The target is a ThiI AANH domain-containing protein from a Candidatus Aenigmatarchaeota archaeon.

Target sequence: MRKHYILHITSDYMMPKTICLVSGGIDSPVAAALMSKRFEIIPLHFNHYPFYCEESFALAMKVLERLKEITGFKTLVIVPWGRVLKRIHHELRDRRYACVLCRRAMLDAACRVAKIFDASSITTGEALGQKASQTLENLNAISHGIDCTIERPLIGMDKDEIVKISKELDLYMDKHVGCCKAVPEFPKTRTSPKIVSKLYEELNLGEAVSEAVSRIYKSTGDVHQAYMEYMKIMMGEDFG

Starting minibinder sequence: DDDDDDDGFSRKERIKALIKMIIIQLKRAKDPDSDDTKEFRERLKKLKKKLKELGDDDDEEINKLLN

Structure prediction before any mutation:
């Protein structure tokens, strides 16, 4: 068998890596699967414990098991996100900004993880107009100041296209949950980079993200085993 | 009402979250006799006892998961 990299004459060819933000929702696993055709993907899941996400974590791990079967990804990263959510939930005065701040913090965290794994980009499942917070203005505001490449392979797809791909790849589950208690009753649908950056600094979210990234869990093995191990980590953090 | 965690979460709410997560894992267990599954059953027993000691032993969501 020939080496996979002989298409390049100057050095060993390796697929560039991308950090794929993956939840138990429909869109982000599809984005990761599409990116796997040209990138070595490293799925990254934000675990919201102890916020209301009990089914969400189990569903995300089930989706990641299937994603591994489809793509052969080697590395899974789990980021403990509860303290970041606590910071936003308790310190943000204008709750309408909770979702955009959380998303910016997730991009910040993913970009830091990308540097750890020498990945050339991060990937999200964001698509325009599918959620109140997924407007061009909000995507620009959360991306401002993020110093790594953000791939959004679903940006122009409608929901029917995404669901079709999900079903064709057998990523569509009986239930999809990306719940987060930080979502406000009336989320901000338009904001600016200046406002988001100001709030981000006021809440010291860069520090919270740095702390969360310092506590990442990395698995190179079975996804179900990673799930079992992370359950034990969560129990150990509260009981010593 | 004993909330001694400065993370902004009551100890009751964290214990409830752990109980729910363990119940979900036990329902998905492929081998009910594995060492991990036995450990989760023992931990569930301890968490239920701690929740009862905190005066909150009839949680609607936990009861739904057990059924």
């Amino acid at each position: 068998m020939r080496k996979h990299y002989i298409l390049h004459i100057t050095s060993d060819y390796m697929m560039p890596k991308t950090i794929c933000l993956v939840s138990g929702g429909i869109d982000s696993p599809v984005a990761a699967a599409l990116m796997s055709k040209r990138f070595e993907i490293i799925p990254l899941h934000f675990n919201h414990y102890p916020f209301y996400c009990e089914e969400s974590f189990a569903l995300a791990m089930k989706v990641l098991e299937r994603l591994k079967e489809i793509t052969g990804f080697k590395t899974l990263v789990i980021v403990p996100w509860g303290r970041v959510l606590k910071r936003i939930h308790h310190e943000l005065r204008d709750r309408r900004y909770a979702c955009v701040l959380c998303r910016r913090a997730m991009l910040d965290a993913a970009c830091r993880v990308a540097k750890i794994f020498d990945a050339s980009s991060i990937t999200t499942g964001e698509a325009l107009g599918q959620k109140a917070s997924q407007t061009l203005e909000n995507l620009n505001a959360i991306s401002h100041g993020i110093d790594c490449t953000i791939e959004r392979p679903l940006i122009g797809m409608d929901k029917d296209e995404i669901v079709k791909i999900s079903k064709e790849l057998d990523l569509y589950m009986d239930k999809h949950v990306g719940c987060c208690k930080a979502v406000p009753e009336f989320p901000k649908t338009r904001t600016s980079p200046k406002i988001v950056s100001k709030l981000y600094e006021e809440l010291n979210l860069g520090e919270a993200v740095s702390e969360a990234v310092s506590r990442i869990y990395k698995s190179t093995g079975d996804v179900h085993q990673a799930y079992m191990e992370y359950m034990k980590i969560m129990m150990g953090e509260d009981f010593g | 009402d004993d909330d001694d965690d400065d993370d902004g979460f009551s100890r009751k709410e964290r214990i409830k979250a752990l109980i729910k997560m363990i119940i979900i894992q036990l329902k998905r267990a492929k081998d009910p006799d594995s060492d991990d599954t036995k450990e989760f059953r023992e931990r569930l027993k301890k968490l239920k006892k701690k929740l009862k000691e905190l005066g909150d032993d009839d949680d609607e969501e936990i009861n739904k998961l057990l059924n």

All structures and binding effects described here are inferred by computation, not observed in experiments.

The first mutant carries I22R, in the binder's first helix. The starting design has no reliable modeled pose, so I22 has no known partners. With I22R, the binder is predicted to hold the target less firmly. The mutant has no reliable pose either, so contacts cannot explain the difference. The starting design remains the parent sequence, the best design so far and the base for the next replacement.

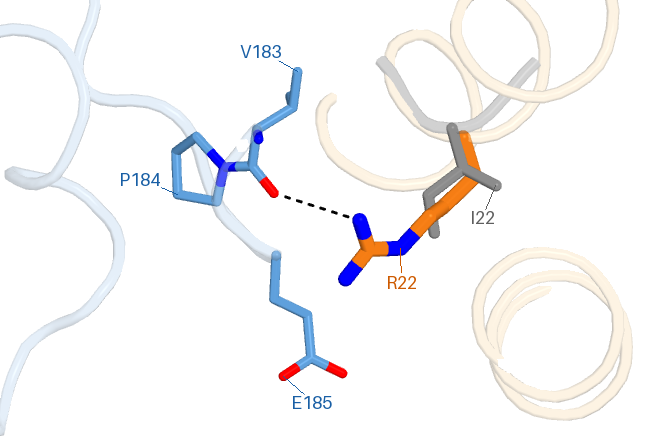
I22R near target V183, P184 and E185, with the old binder laid onto the new pose, the old side chain in gray, the new one in orange and target residues in blue. Dashes in these pictures mark polar contacts in a single prediction; the text counts only contacts that most of the models share.

R28M changes another first-helix residue whose partners are likewise unknown. Versus the parent sequence, R28M is predicted to bind better. M28 rests against target A58 and K62, probably because an uncharged, flexible side chain suits the alanine and the lysine's hydrocarbon stem without repelling its positive tip. This mutant becomes the parent sequence.

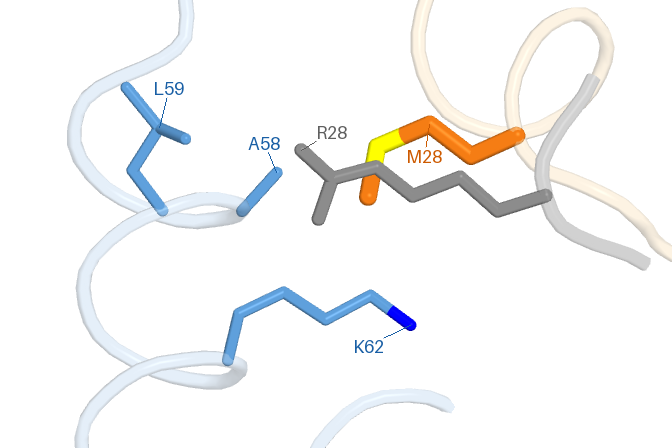
R28M with target A58, L59 and K62.

One helical turn earlier, Q25V replaces a glutamine that hydrogen-bonds to target Y227 and lies against Y227 and M228. The modeled complex suggests that Q25V greatly tightens binding. V25 nestles among target F57, M61, H224, M228 and M231, and makes a backbone hydrogen bond to H224. A compact nonpolar group apparently suits this largely hydrophobic pocket better than a longer polar one. Binder I22 and I24 also gain contact with target M231 and F57, respectively, while L18 and M21 leave target M234. Q25V is carried forward.

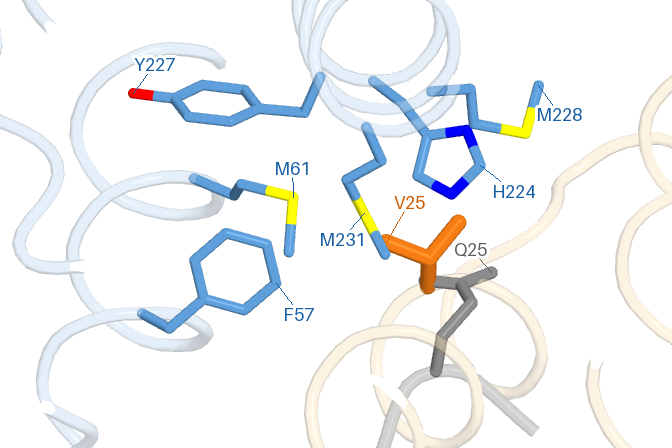
Q25V with target F57, M61, H224, Y227, M228 and M231.

R11L alters an arginine near the start of the first helix that leans on target F239. With R11L, the binder is expected to hold the target about as firmly. Leucine touches F239 too, which suggests that either side chain supplies enough hydrocarbon and that the charge matters little here. The parent sequence keeps R11.

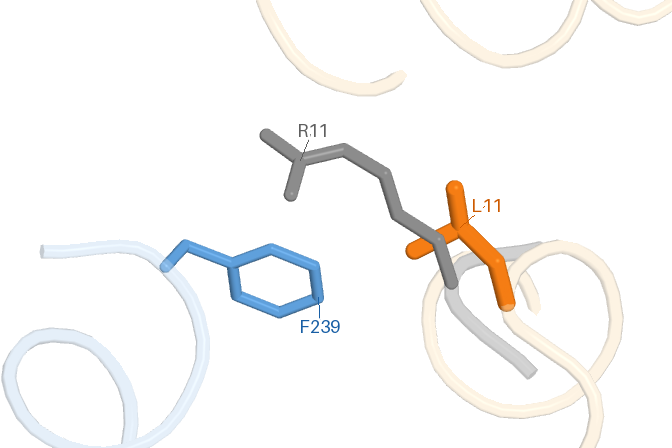
R11L with target F239.

In the same helix, R14F replaces a residue that touches target Y49 and P50 and forms a salt bridge with D238. Versus the parent sequence, R14F binds worse in the prediction. Phenylalanine still meets Y49 and P50 and adds a backbone hydrogen bond to Y49, but it cannot pair with D238. Losing that pairing is a likely cost, as is the loss of contact between binder D7 and F9 and target K86. R14 stays.

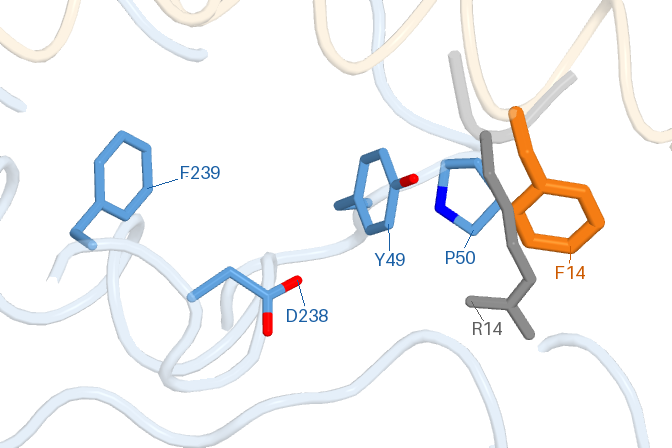
R14F with target Y49, P50, D238 and F239.

R43F lies in the binder's second helix, where the arginine rests on target M235. The modeled complex suggests that R43F loosens binding. The ring also touches M235, so the local contacts offer no clear reason. Elsewhere, binder D7 and K20 lose target K86 and Y52, while R14 gains a backbone hydrogen bond to target Y49. The replacement is dropped.

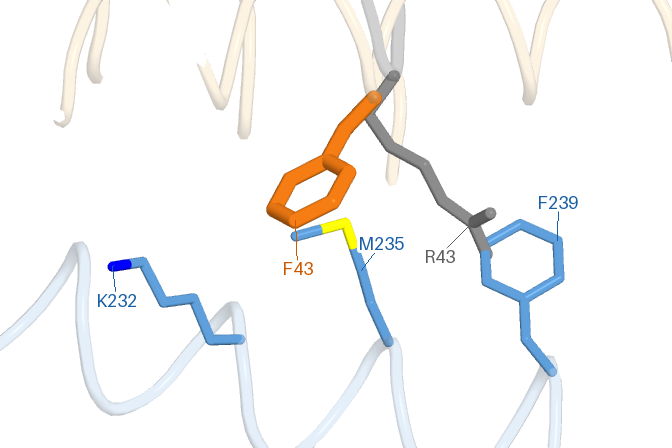
R43F with target K232, M235 and F239.

R43D puts a short acidic side chain in place of that same arginine beside target M235. With R43D, the binder is predicted to grip the target less firmly. Aspartate retains the M235 contact, again leaving the result unexplained. Arginine's flexibility or positive charge may matter, since both alternatives give these up. The parent sequence keeps R43.

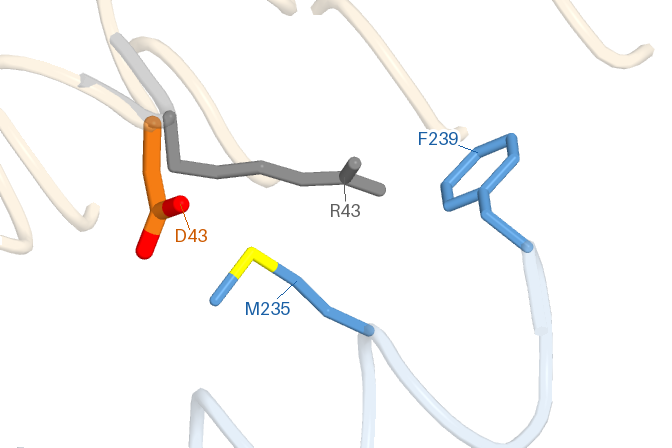
R43D with target M235 and F239.

Earlier in the second helix, D36T replaces an aspartate that hydrogen-bonds to target Q225, touches M228 and forms a salt bridge with K232, while sitting near the like-charged E229. Versus the parent sequence, D36T is computed to bind worse. Threonine keeps only the M228 contact. The lost polar bonds probably outweigh any relief from repulsion by E229, and the mutant is set aside.

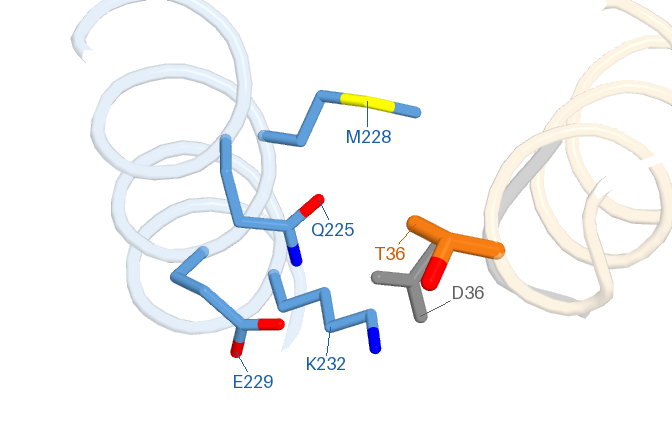
D36T with target Q225, M228, E229 and K232.

D36F swaps the same aspartate, the partner of target Q225 and K232, for an aromatic residue. The modeled complex suggests that D36F greatly loosens binding. The ring lies against target Q225, M228, E229 and K232 but makes neither the hydrogen bond nor the salt bridge. Covering polar groups without offering them partners may explain why it fares worse than threonine. D36 is retained.

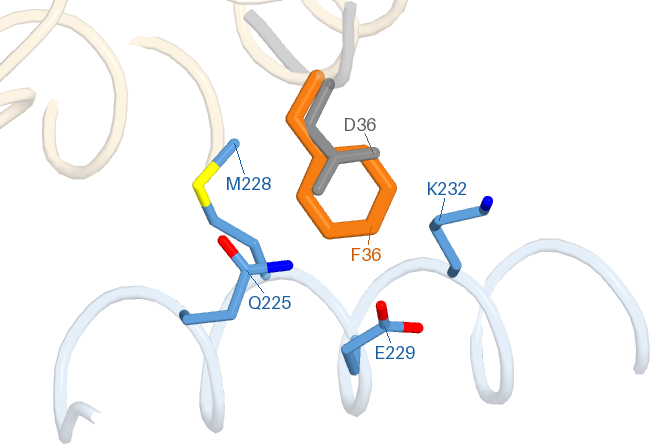
D36F with target Q225, M228, E229 and K232.

I22Y returns to the first helix, where the isoleucine now sits against target M231. With I22Y, the binder is expected to hold the target less firmly. Tyrosine hydrogen-bonds to the backbone of M231 and touches M231 and M235, and the second helix gains contacts too. However, binder V25 loses target M231, R14 loses Y49, and D7 loses its backbone bond to K86. The larger side chain may shift the binder out of a better fit. I22 stays.

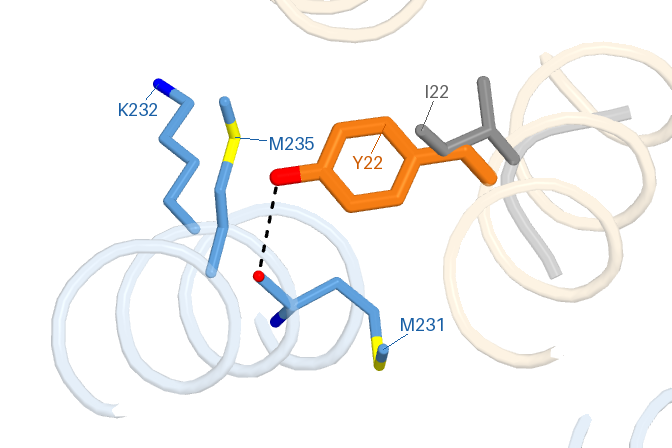
I22Y with target M231, K232 and M235.

I24M changes a first-helix residue that fits against target Y52, F57 and A58. Versus the parent sequence, I24M is predicted to bind worse. Methionine trades those partners for target E54, and binder K30 loses its salt bridge with target D222. Both side chains are hydrophobic, so isoleucine's branched shape is probably what suits this patch. The replacement is not kept.

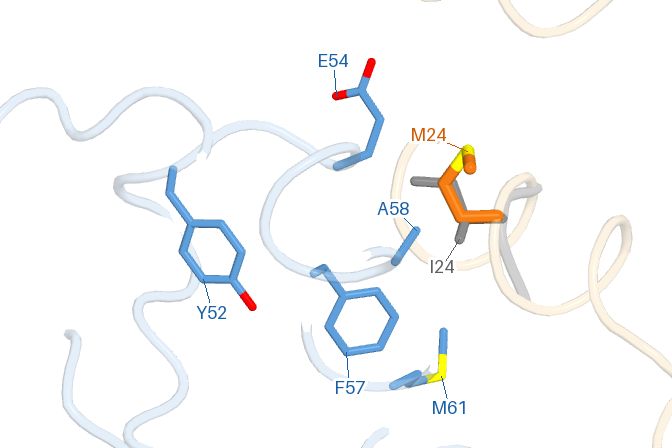
I24M with target Y52, E54, F57, A58 and M61.

M28R restores the starting residue where methionine now lies against target M61 and K62. The modeled complex suggests that M28R loosens binding. Arginine only grazes target A58, L59, K62 and Y227, and binder R14 and K20 slip off target Y49 and Y52. As the earlier R28M result implied, a positive charge seems poorly suited to a nonpolar patch bordered by lysine. M28 remains.

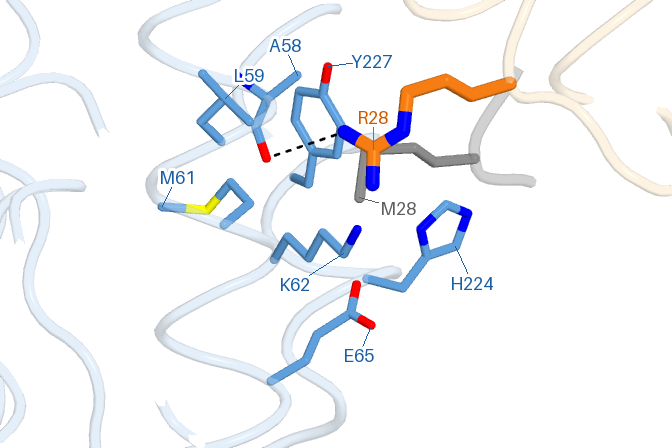
M28R with target A58, L59, M61, K62 and Y227.

In the loop after the first helix, K30Y replaces a lysine that forms a salt bridge with target D222. With K30Y, the binder holds the target less firmly in the prediction. Tyrosine finds no lasting partner, and the first helix rearranges its contacts, with I22 leaving target M231 and I24 leaving F57. The salt bridge may help hold that helix in register. The parent sequence keeps K30.

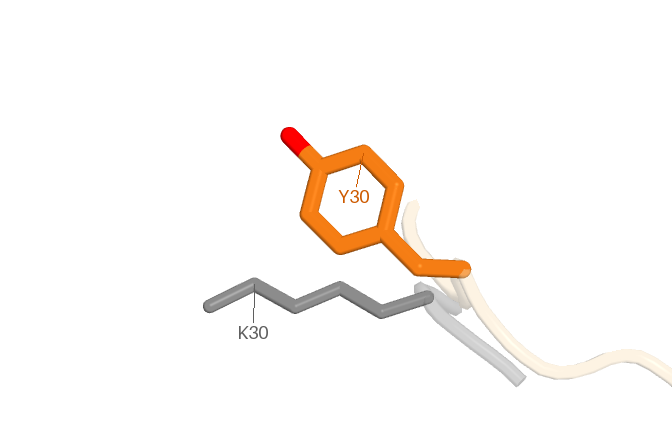
K30Y, with the old binder laid onto the new pose and no target residue close enough to be drawn.

A17F enlarges a first-helix residue that sits against target Y49 and P50. Versus the parent sequence, A17F is predicted to bind far worse. The ring merely brushes target Y49, P50, Y52, E54 and K181, while binder D7 and F9 lose target K86 and R14 loses Y49. There is probably too little room here, so the added bulk pushes the surfaces apart. A17 is retained.

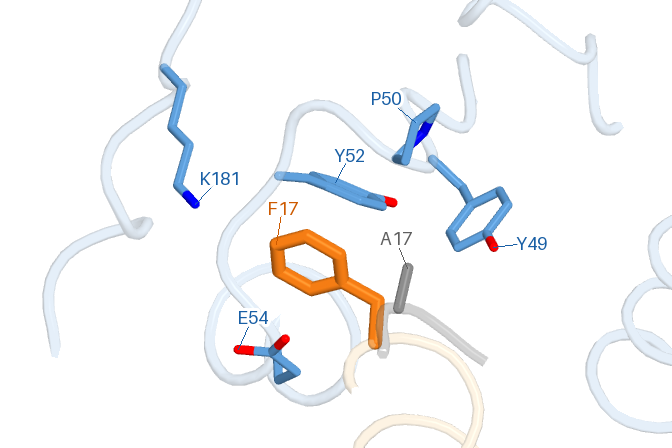
A17F with target Y49, P50, Y52, E54 and K181.

Next door, L18M replaces a leucine in contact with target Y49, M235 and F239. The modeled complex suggests that L18M tightens binding. Methionine keeps those partners and also reaches target M231, probably because its longer, unbranched chain follows this hydrophobic surface more closely. Binder R14 gains contact with target F239, although D7 loses its backbone bond to K86. This mutant becomes the parent sequence.

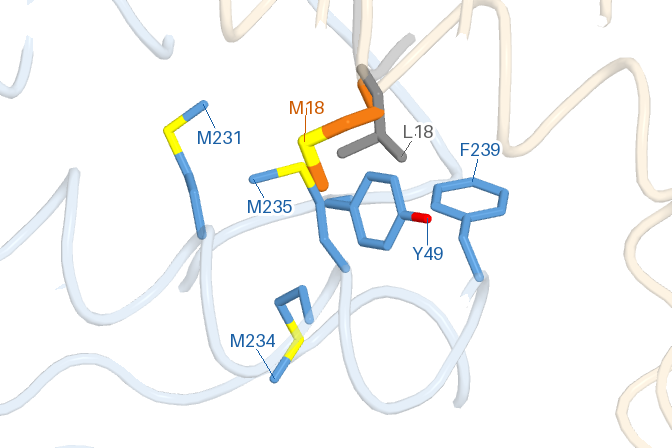
L18M with target Y49, M231, M234, M235 and F239.

The best design overall combines R28M, Q25V and L18M. It has a confidently modeled interface and is predicted to bind far better than the starting design.

Final sequence: DDDDDDDGFSRKERIKAMIKMIIIVLKMAKDPDSDDTKEFRERLKKLKKKLKELGDDDDEEINKLLN

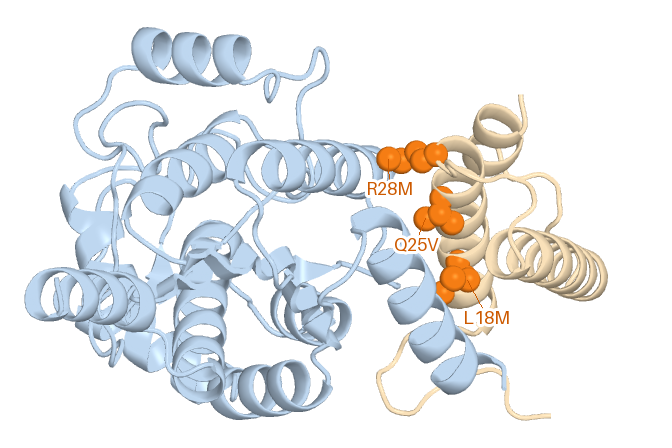
The whole final complex, with the target in pale blue, the binder in pale orange and side chains that differ from the start as orange spheres.

For this target, the predictions favor a first helix with a closely fitted hydrophobic face against target Y49, Y52, F57, M61, M231, M235 and F239. They prefer compact valine at binder position 25, methionine at 18 and 28, isoleucine at 22 and 24, and a small alanine at 17. Binder F9, I15, M21, F40 and L47 add nonpolar contacts, though none was varied. Position 11 accepts either arginine or leucine.

Around that face, the predictions favor complementary charges: binder R14 with target D238, K30 with D222, and D36 with K232 and the polar Q225. Binder E13 and E39 form untested salt bridges with target K86 and K232, and arginine is preferred at binder position 43 for reasons the contacts leave open. The changes predicted to be worth avoiding are aromatic bulk at 17, 22 or 43, positive charge at 28, and trading a salt bridge for a ring, especially at 36.